# Editing a nanobody against a transcobalamin-like domain

The target is a transcobalamin-like C-terminal domain-containing protein from Bacilli, or possibly one domain of it. Its site consists mostly of loops, with some strand and helix, and mixes hydrophobic and acidic side chains.

Target sequence: MKKWLFLMSASATLVACGTEATETAESINQANDLIEVTINVAVDGETIEDGSITSNVEEDAVLFDVMEASFDVEDEDGFITAINGYEQDEDANKYWLFDLNGEMAPVGAQDLELSDGDVVDFNLEELE

Starting nanobody (VHH): QVQLQESGGGLVQAGGSLRLSCAASGITQGYAMAAWYRQTPGKQRERIAIILGERQKFYVDSVKGRFTISRDDAKNTMYLQMNSLIPEDTAVYYCNLSEYKSKKAESFWGRGTQVTVSS

This is the structural model for those sequences.
């Protein structure tokens, strides 16, 4: 009741205040159990156009699904091979890899369930 | 606690082969991502091979075609098959893996094993 009442009333109020959106995002037991995640996409260490986003997604959302919803993604069996037209290049030994919260990704994108405050950094870079 | 033990290093002549093993103990959920690194004196540690899941394998150019990363999940052991060794492959080799548990990643390192390739 308190959390859901604030979410519904705060949603109407929160369109006017970004700080309040953060305070009400703690709700976790209904359709408005959203978490905030940050995704950065770079090529050779340079963030691409429209490559830095903050998104509100369902609790336990899968990274791969968030990527498909947020970017133009191509994959092979859930392993991302292109983002927004930037394709990996096996001849140049360049691949799409990502970090989770500053650490090398522990699982592939289709197996990663996101948590509130997660920061995901995709980088297309030559492995050298 | 998770502990990694590398083995299989040693002295080998150029053109020879070695197989490195990285045995993990204390792993409760297995691992999806693992890597081999190497470090030569006076240089920073470099990642040379990555395995993601069962089939996604990536190598730096200096070892591509000569080294093969693999894993045996039943034993929680990762391998690096090193063929056509050259003196420039002389380094301390480290394994690194991540355990993904309760939506958190934790990274672990072995203590390293010396590989020396003589002319």
């Amino acid at each position: 009741m308190k959390k859901w009442l604030f979410l519904m009333s705060a949603s109407a109020t929160l369109v006017a205040c970004g700080t309040e959106a953060t305070e009400t995002a703690e709700s976790i037991n209904q359709a408005n159990d959203l978490i905030e995640v940050t995704i950065n996409v770079a090529v050779d260490g340079e963030t691409i156009e429209d490559g830095s986003i903050t998104s509100n997604v369902e609790e336990d959302a899968v990274l791969f699904d968030v990527m498909e919803a947020s970017f133009d993604v191509e994959d092979e069996d859930g392993f991302i091979t292109a983002i927004n037209g930037y394709e990996q290049d096996e001849d140049a030994n360049k691949y799409w890899l990502f970090d989770l919260n500053g650490e090398m990704a522990p699982v592939g994108a289709q197996d990663l369930e996101l948590s509130d405050g997660d920061v995901v950094d995709f980088n297309l870079e030559e492995l050298e | 606690q998770v502990q990694l033990q590398e083995s299989g290093g040693g002295l080998v002549q150029a053109g020879g082969s070695l197989r490195l093993s990285c045995a993990a103990s204390g792993i409760t959920q297995g691992y999806a991502m693992a890597a081999w690194y190497r470090q030569t004196p006076g240089k920073q540690r470099e990642r040379i091979a990555i395995i993601l899941g069962e089939r996604q394998k990536f190598y730096v150019d200096s070892v591509k075609g000569r080294f093969t990363i693999s894993r045996d999940d039943a034993k929680n052991t990762m391998y690096l098959q090193m063929n056509s060794l050259i003196p420039e492959d002389t380094a301390v080799y480290y394994c690194n893996l991540s355990e993904y548990k309760s939506k958190k990643a934790e990274s672990f390192w072995g203590r390293g094993t010396q590989v020396t390739v003589s002319s």

Numbering is sequential along each chain and follows no antibody scheme. All structures and outcomes here come from computation, not experiment.

## Step 1: A35S

Claim: A35S improves on the starting design. Agree or disagree?

Agree; it is predicted to bind far better and is carried forward. Neither alanine nor serine at this CDR1 position touches the target consistently. Elsewhere, binder Ala32 loses its packing against target Val107, and binder Leu52 leaves target Phe79 and Gly108. These contacts do not explain the gain.

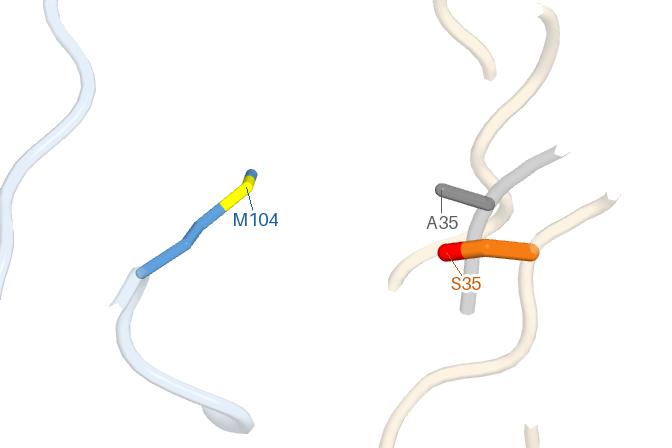
A35S near target Met104, with the old side chain gray, the new one orange and the target blue. Dashes in these pictures mark polar contacts in a single prediction; only those that persist from model to model count as bonds in the text.

## Step 2: M33L, I50L, L52F, S98I

Would M33L, I50L, L52F and S98I together hurt the binder's grip?

Yes, predicted binding falls far below the best design so far. Beforehand, binder Met33, Ile50 and Leu52 together cover Met104, Pro106 and Val107 on a target loop. The variant cannot be placed reliably. Altered side-chain shapes may spoil the fit, but no single edit can be blamed.

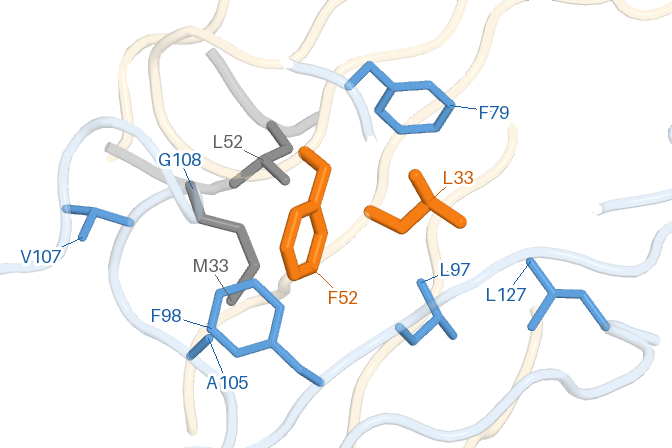
L52F and M33L amid target residues including Phe79, Ala105 and Val107.

## Step 3: A32P

Suppose A32P is introduced into CDR1. What happens to binding?

It is expected to weaken sharply. Alanine only grazes target Pro106 and Val107. Proline rests against Val107, but neighboring binder Met33 loses target Met104. Proline's constrained backbone may shift CDR1 unfavorably.

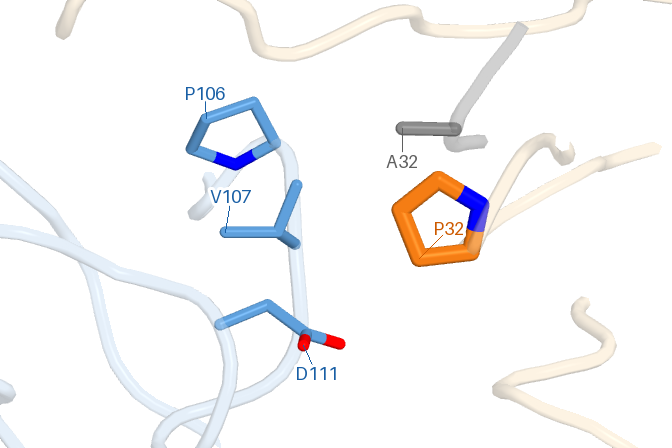
A32P beside target Pro106, Val107 and Asp111.

## Step 4: S98L

Claim: S98L beats the best design so far. Agree or disagree?

Disagree; it is predicted to bind far worse. Binder Ser98, in CDR3, just brushes target Pro106. Leucine offers more hydrophobic surface, but this variant has no dependable modelled position, so contacts cannot explain the loss.

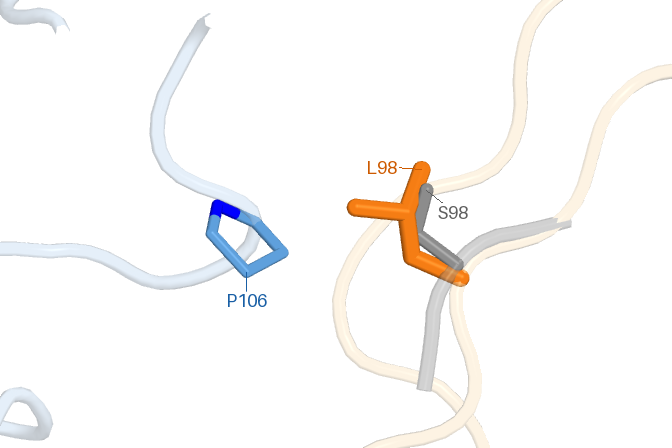
S98L near target Pro106, with the variant laid onto the earlier design's pose.

## Step 5: A105F

Would A105F in the binder's CDR3 loosen its hold?

Yes, modelled binding is much weaker. Alanine touches target Pro106, while phenylalanine also reaches target Leu100 and Ala105. Binder Ile50 and Leu52 gain target Leu127 and Phe79, respectively. The added contacts leave the loss unexplained: touching more of a target need not mean fitting it better.

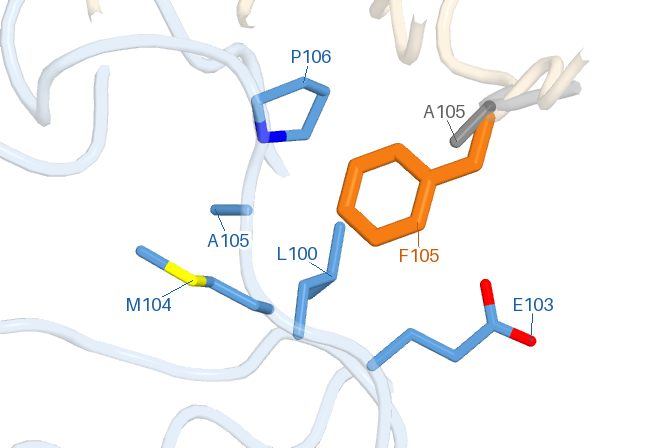
Binder edit A105F with target Leu100, Ala105 and Pro106.

## Step 6: M33F

Suppose the binder receives M33F. How does binding respond?

It is predicted to drop steeply. Binder Met33 lies against target Met104 and Pro106, whereas the phenylalanine variant finds no convincing placement. A rigid ring may not fit where a flexible chain does.

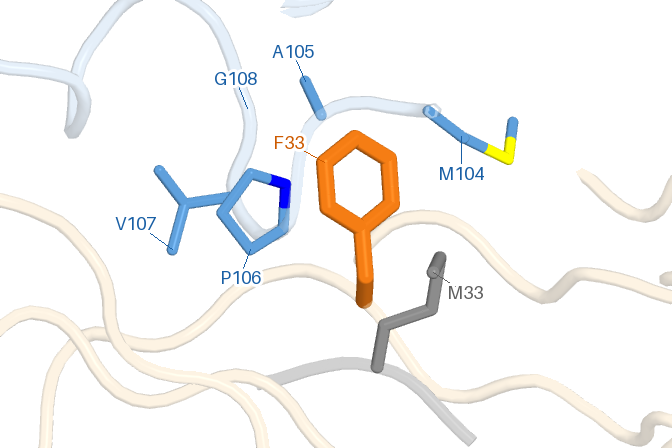
M33F beside the target loop from Met104 to Gly108.

## Step 7: M33T, R55S, S98L, A105T

Claim: combining M33T, R55S, S98L and A105T makes a better binder. Agree or disagree?

Agree; predicted binding improves, and all four edits are kept. Binder Thr33 preserves the packing against target Met104 and Pro106. Its hydroxyl hydrogen-bonds to the backbone of target Ala105 and Pro106, and its own backbone also bonds to Pro106.

Binder Leu98 now covers target Met104 and Pro106, and framework Arg47 joins it on Met104. Binder Thr105 retains the contact with target Pro106, while binder position 55 makes no lasting contact either way.

S98L alone was strongly unfavorable, so its effect appears to depend on its neighbors. Perhaps the smaller residue at 33 makes room, though this step isolates no edit.

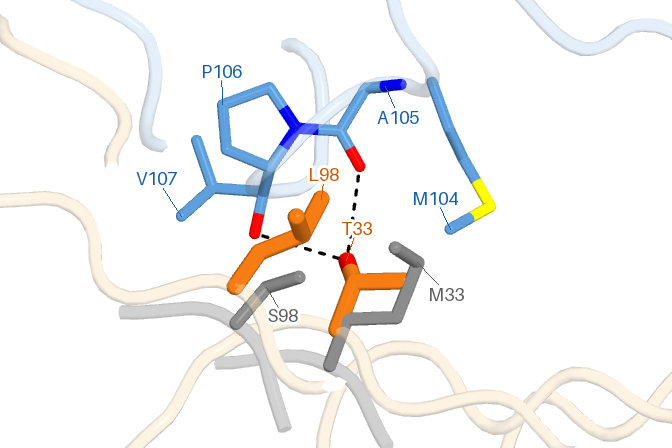
M33T and S98L with target Met104, Ala105, Pro106 and Val107.

## Step 8: Y59K

Would Y59K in CDR2 hurt the binder's grip?

Yes, it is predicted to weaken greatly. The backbone of binder Tyr59 hydrogen-bonds to target Asn93, whereas lysine holds no stable contact. Binder Gln56, Phe58 and Val60 lose target Phe79, Leu97 and Glu128, respectively. New contacts, including a salt bridge from binder Arg47 to target Glu125, do not compensate. Lysine has the same backbone atoms, so the tyrosine ring may help position this segment.

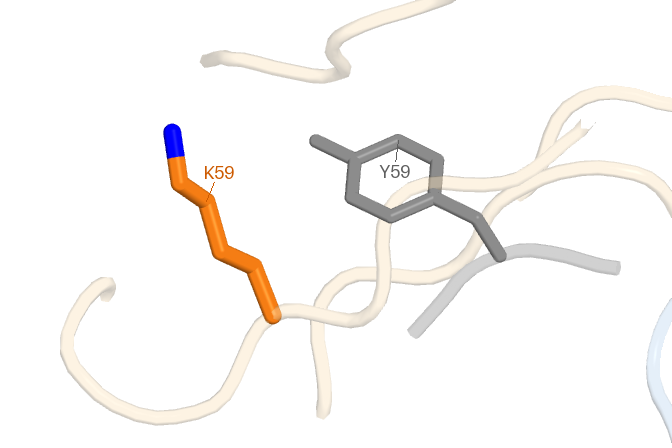
Y59K with the old binder laid onto the new pose and no target residue near enough to draw.

## Step 9: T33V

Suppose T33V is introduced. What happens to binding?

It is expected to weaken. Valine resembles threonine in shape and still meets target Met104 and Pro106, but it lacks the hydroxyl, and the hydrogen bonds to the target backbone disappear. This suggests that binder position 33 contributes more than packing.

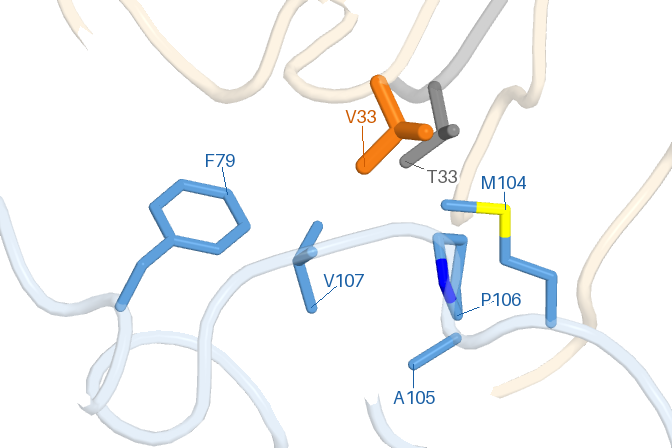
T33V with target Phe79 and Met104 through Val107.

## Step 10: L98R

Claim: L98R improves on the best design so far. Agree or disagree?

Disagree; computed binding is worse. Arginine forms a salt bridge with target Glu103 and keeps Met104, but gives up leucine's contact with Pro106. The charge pair apparently does not repay the loss of hydrophobic cover on the proline ring.

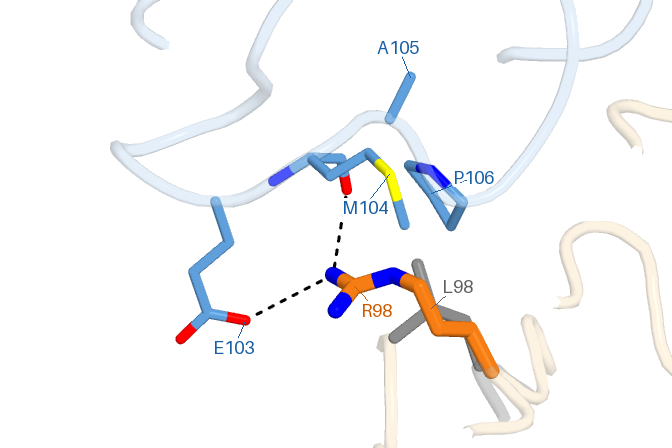
L98R beside target Glu103, Met104 and Pro106.

## Step 11: Y59S, N96T, Y100L, K103S

Would Y59S, N96T, Y100L and K103S together weaken the binder's hold?

Yes, the predicted loss is large, and no reliable arrangement emerges. In the best design so far, binder Tyr100 lies against target Pro106, Val107 and Leu112 and hydrogen-bonds to the backbone of Glu113. Binder Lys103 forms a salt bridge with target Asp60. Removing that ring, hydroxyl and charge is plausibly costly, but cannot be separated from the edits at 59 and 96.

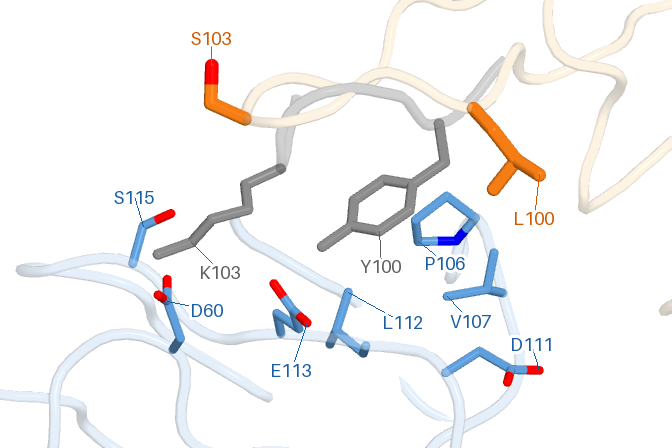
Y100L and K103S laid onto the earlier design's pose, near target Asp60, Pro106, Leu112 and Glu113.

## Step 12: S35A

Suppose S35A restores the original alanine. What happens to binding?

It is predicted to improve, and the edit is carried forward. Serine only skims target Met104, while alanine packs against it. Binder Asp61 also gains packing with target Glu126 and a backbone hydrogen bond with Leu127. A methyl group may suit the methionine now that binder Leu98 and Arg47 also meet it. Step 1 favored serine, so an early choice can deserve retesting once its surroundings change.

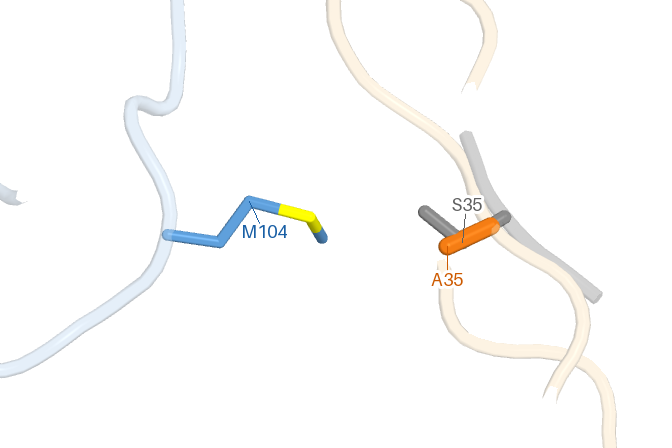
S35A beside target Met104.

## Step 13: Y100S

Claim: Y100S in CDR3 makes a better binder. Agree or disagree?

Disagree; modelled binding is weaker. Serine scarcely reaches target Pro106 and loses tyrosine's contacts with Val107, Leu112 and the Glu113 backbone. A hydroxyl alone seems insufficient without the ring that supplies packing and reach.

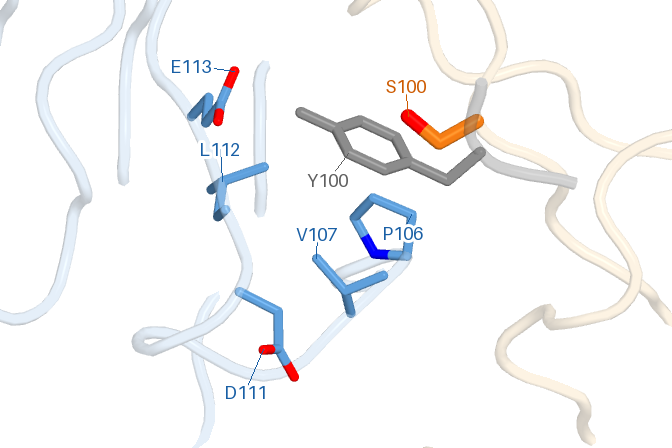
Y100S with target Pro106, Val107, Leu112 and Glu113.

## Step 14: L52H, F58I, Y100M, K103Q

Would L52H, F58I, Y100M and K103Q together hurt the binder's grip?

Yes, predicted binding is far weaker, and the variant's placement is uncertain. Beforehand, binder Leu52 meets target Val107 and Gly108, and binder Phe58 meets target Tyr95, Leu97 and Leu127. The edits make position 52 more polar, remove aromatic rings and take away the charge facing target Asp60. Their individual costs are unknown.

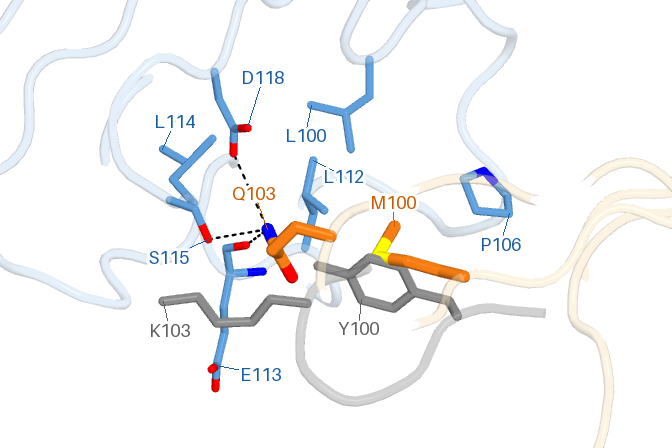
Y100M and K103Q near target Pro106 and Leu112 through Ser115.

## Step 15: T33Y, F58L, Y59F, Y100T

Suppose T33Y, F58L, Y59F and Y100T arrive together. How does binding respond?

It is expected to fall sharply, and no trustworthy complex emerges. Tyrosine may be too bulky where binder Thr33 meets the target backbone, echoing M33F. The other edits also alter contacting residues, so the cause remains open.

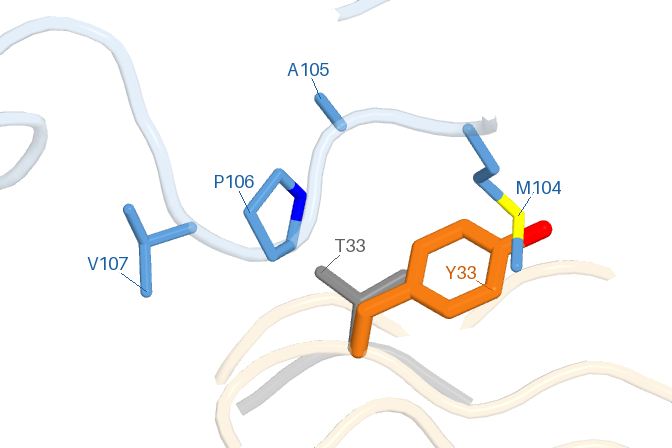
T33Y laid onto the earlier design's pose, beside target Met104 through Val107.

## Step 16: T33V

Claim: with binder Ala35 restored, T33V beats the best design so far. Agree or disagree?

Disagree; it is predicted to bind far worse. Valine again keeps the packing with target Met104 and Pro106 and loses the hydrogen bonds. A loss with either serine or alanine at binder position 35 strengthens the inference that threonine's hydroxyl matters.

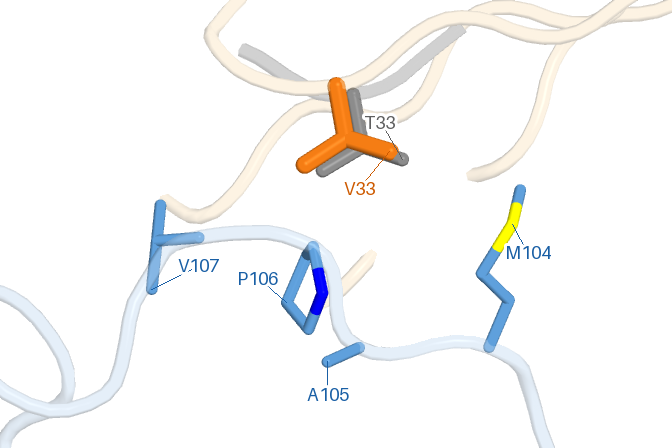
T33V with target Met104, Ala105, Pro106 and Val107.

## Step 17: F58L

Would F58L in CDR2 loosen the binder's hold?

Yes, computed binding weakens. Leucine keeps target Tyr95 and Leu97 but no longer reaches Leu127. Binder Ala35 and Ile50 also lose target Met104, and the backbone of binder Thr33 loses its bond to target Pro106. The larger ring may help seat the whole interface.

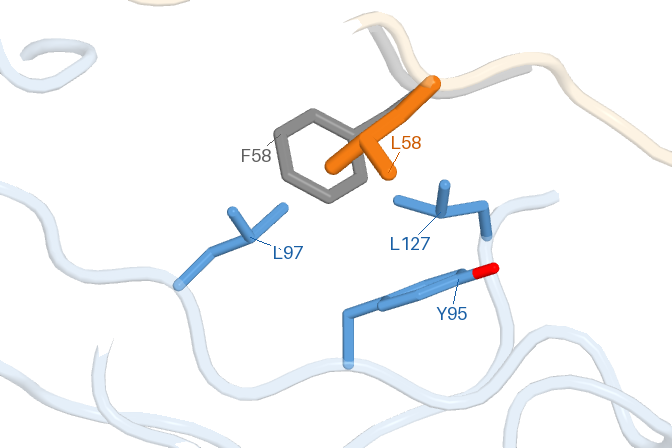
F58L with target Tyr95, Leu97 and Leu127.

## What this target wants from a binder

The best design overall comes from step 12 and carries M33T, R55S, S98L and A105T relative to the start. It is predicted to bind far better than the starting nanobody, with a confidently modelled interface.

Final sequence: QVQLQESGGGLVQAGGSLRLSCAASGITQGYATAAWYRQTPGKQRERIAIILGESQKFYVDSVKGRFTISRDDAKNTMYLQMNSLIPEDTAVYYCNLLEYKSKKTESFWGRGTQVTVSS

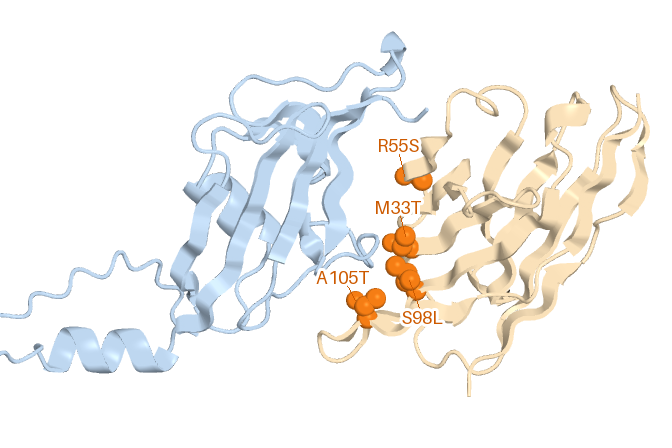
The final complex, with the target pale blue, the binder pale orange and side chains that differ from the start as orange spheres.

The predictions favor a close fit around target Met104 and Pro106. On the binder, that means a small hydrogen-bonding threonine at 33 and, in its company, hydrophobic leucine at 98, alanine at 35 and a small residue at 105.

They also favor aromatic side chains around this core: binder Phe58 against target Tyr95, Leu97 and Leu127, and binder Tyr100 spanning target Pro106, Val107, Leu112 and the Glu113 backbone. Binder Tyr59 is preferred over lysine near target Asn93, which framework Asp61 and Lys64 also hydrogen-bond. Binder Lys103 supplies a positive charge opposite target Asp60, though no step tests it alone.

The predictions argue against proline at binder position 32, valine or an aromatic ring at 33, arginine at 98, phenylalanine at 105, and smaller side chains at 58 or 100. Positions 35 and 98 are best judged together with their neighbors, since the same residue fares differently as its surroundings change.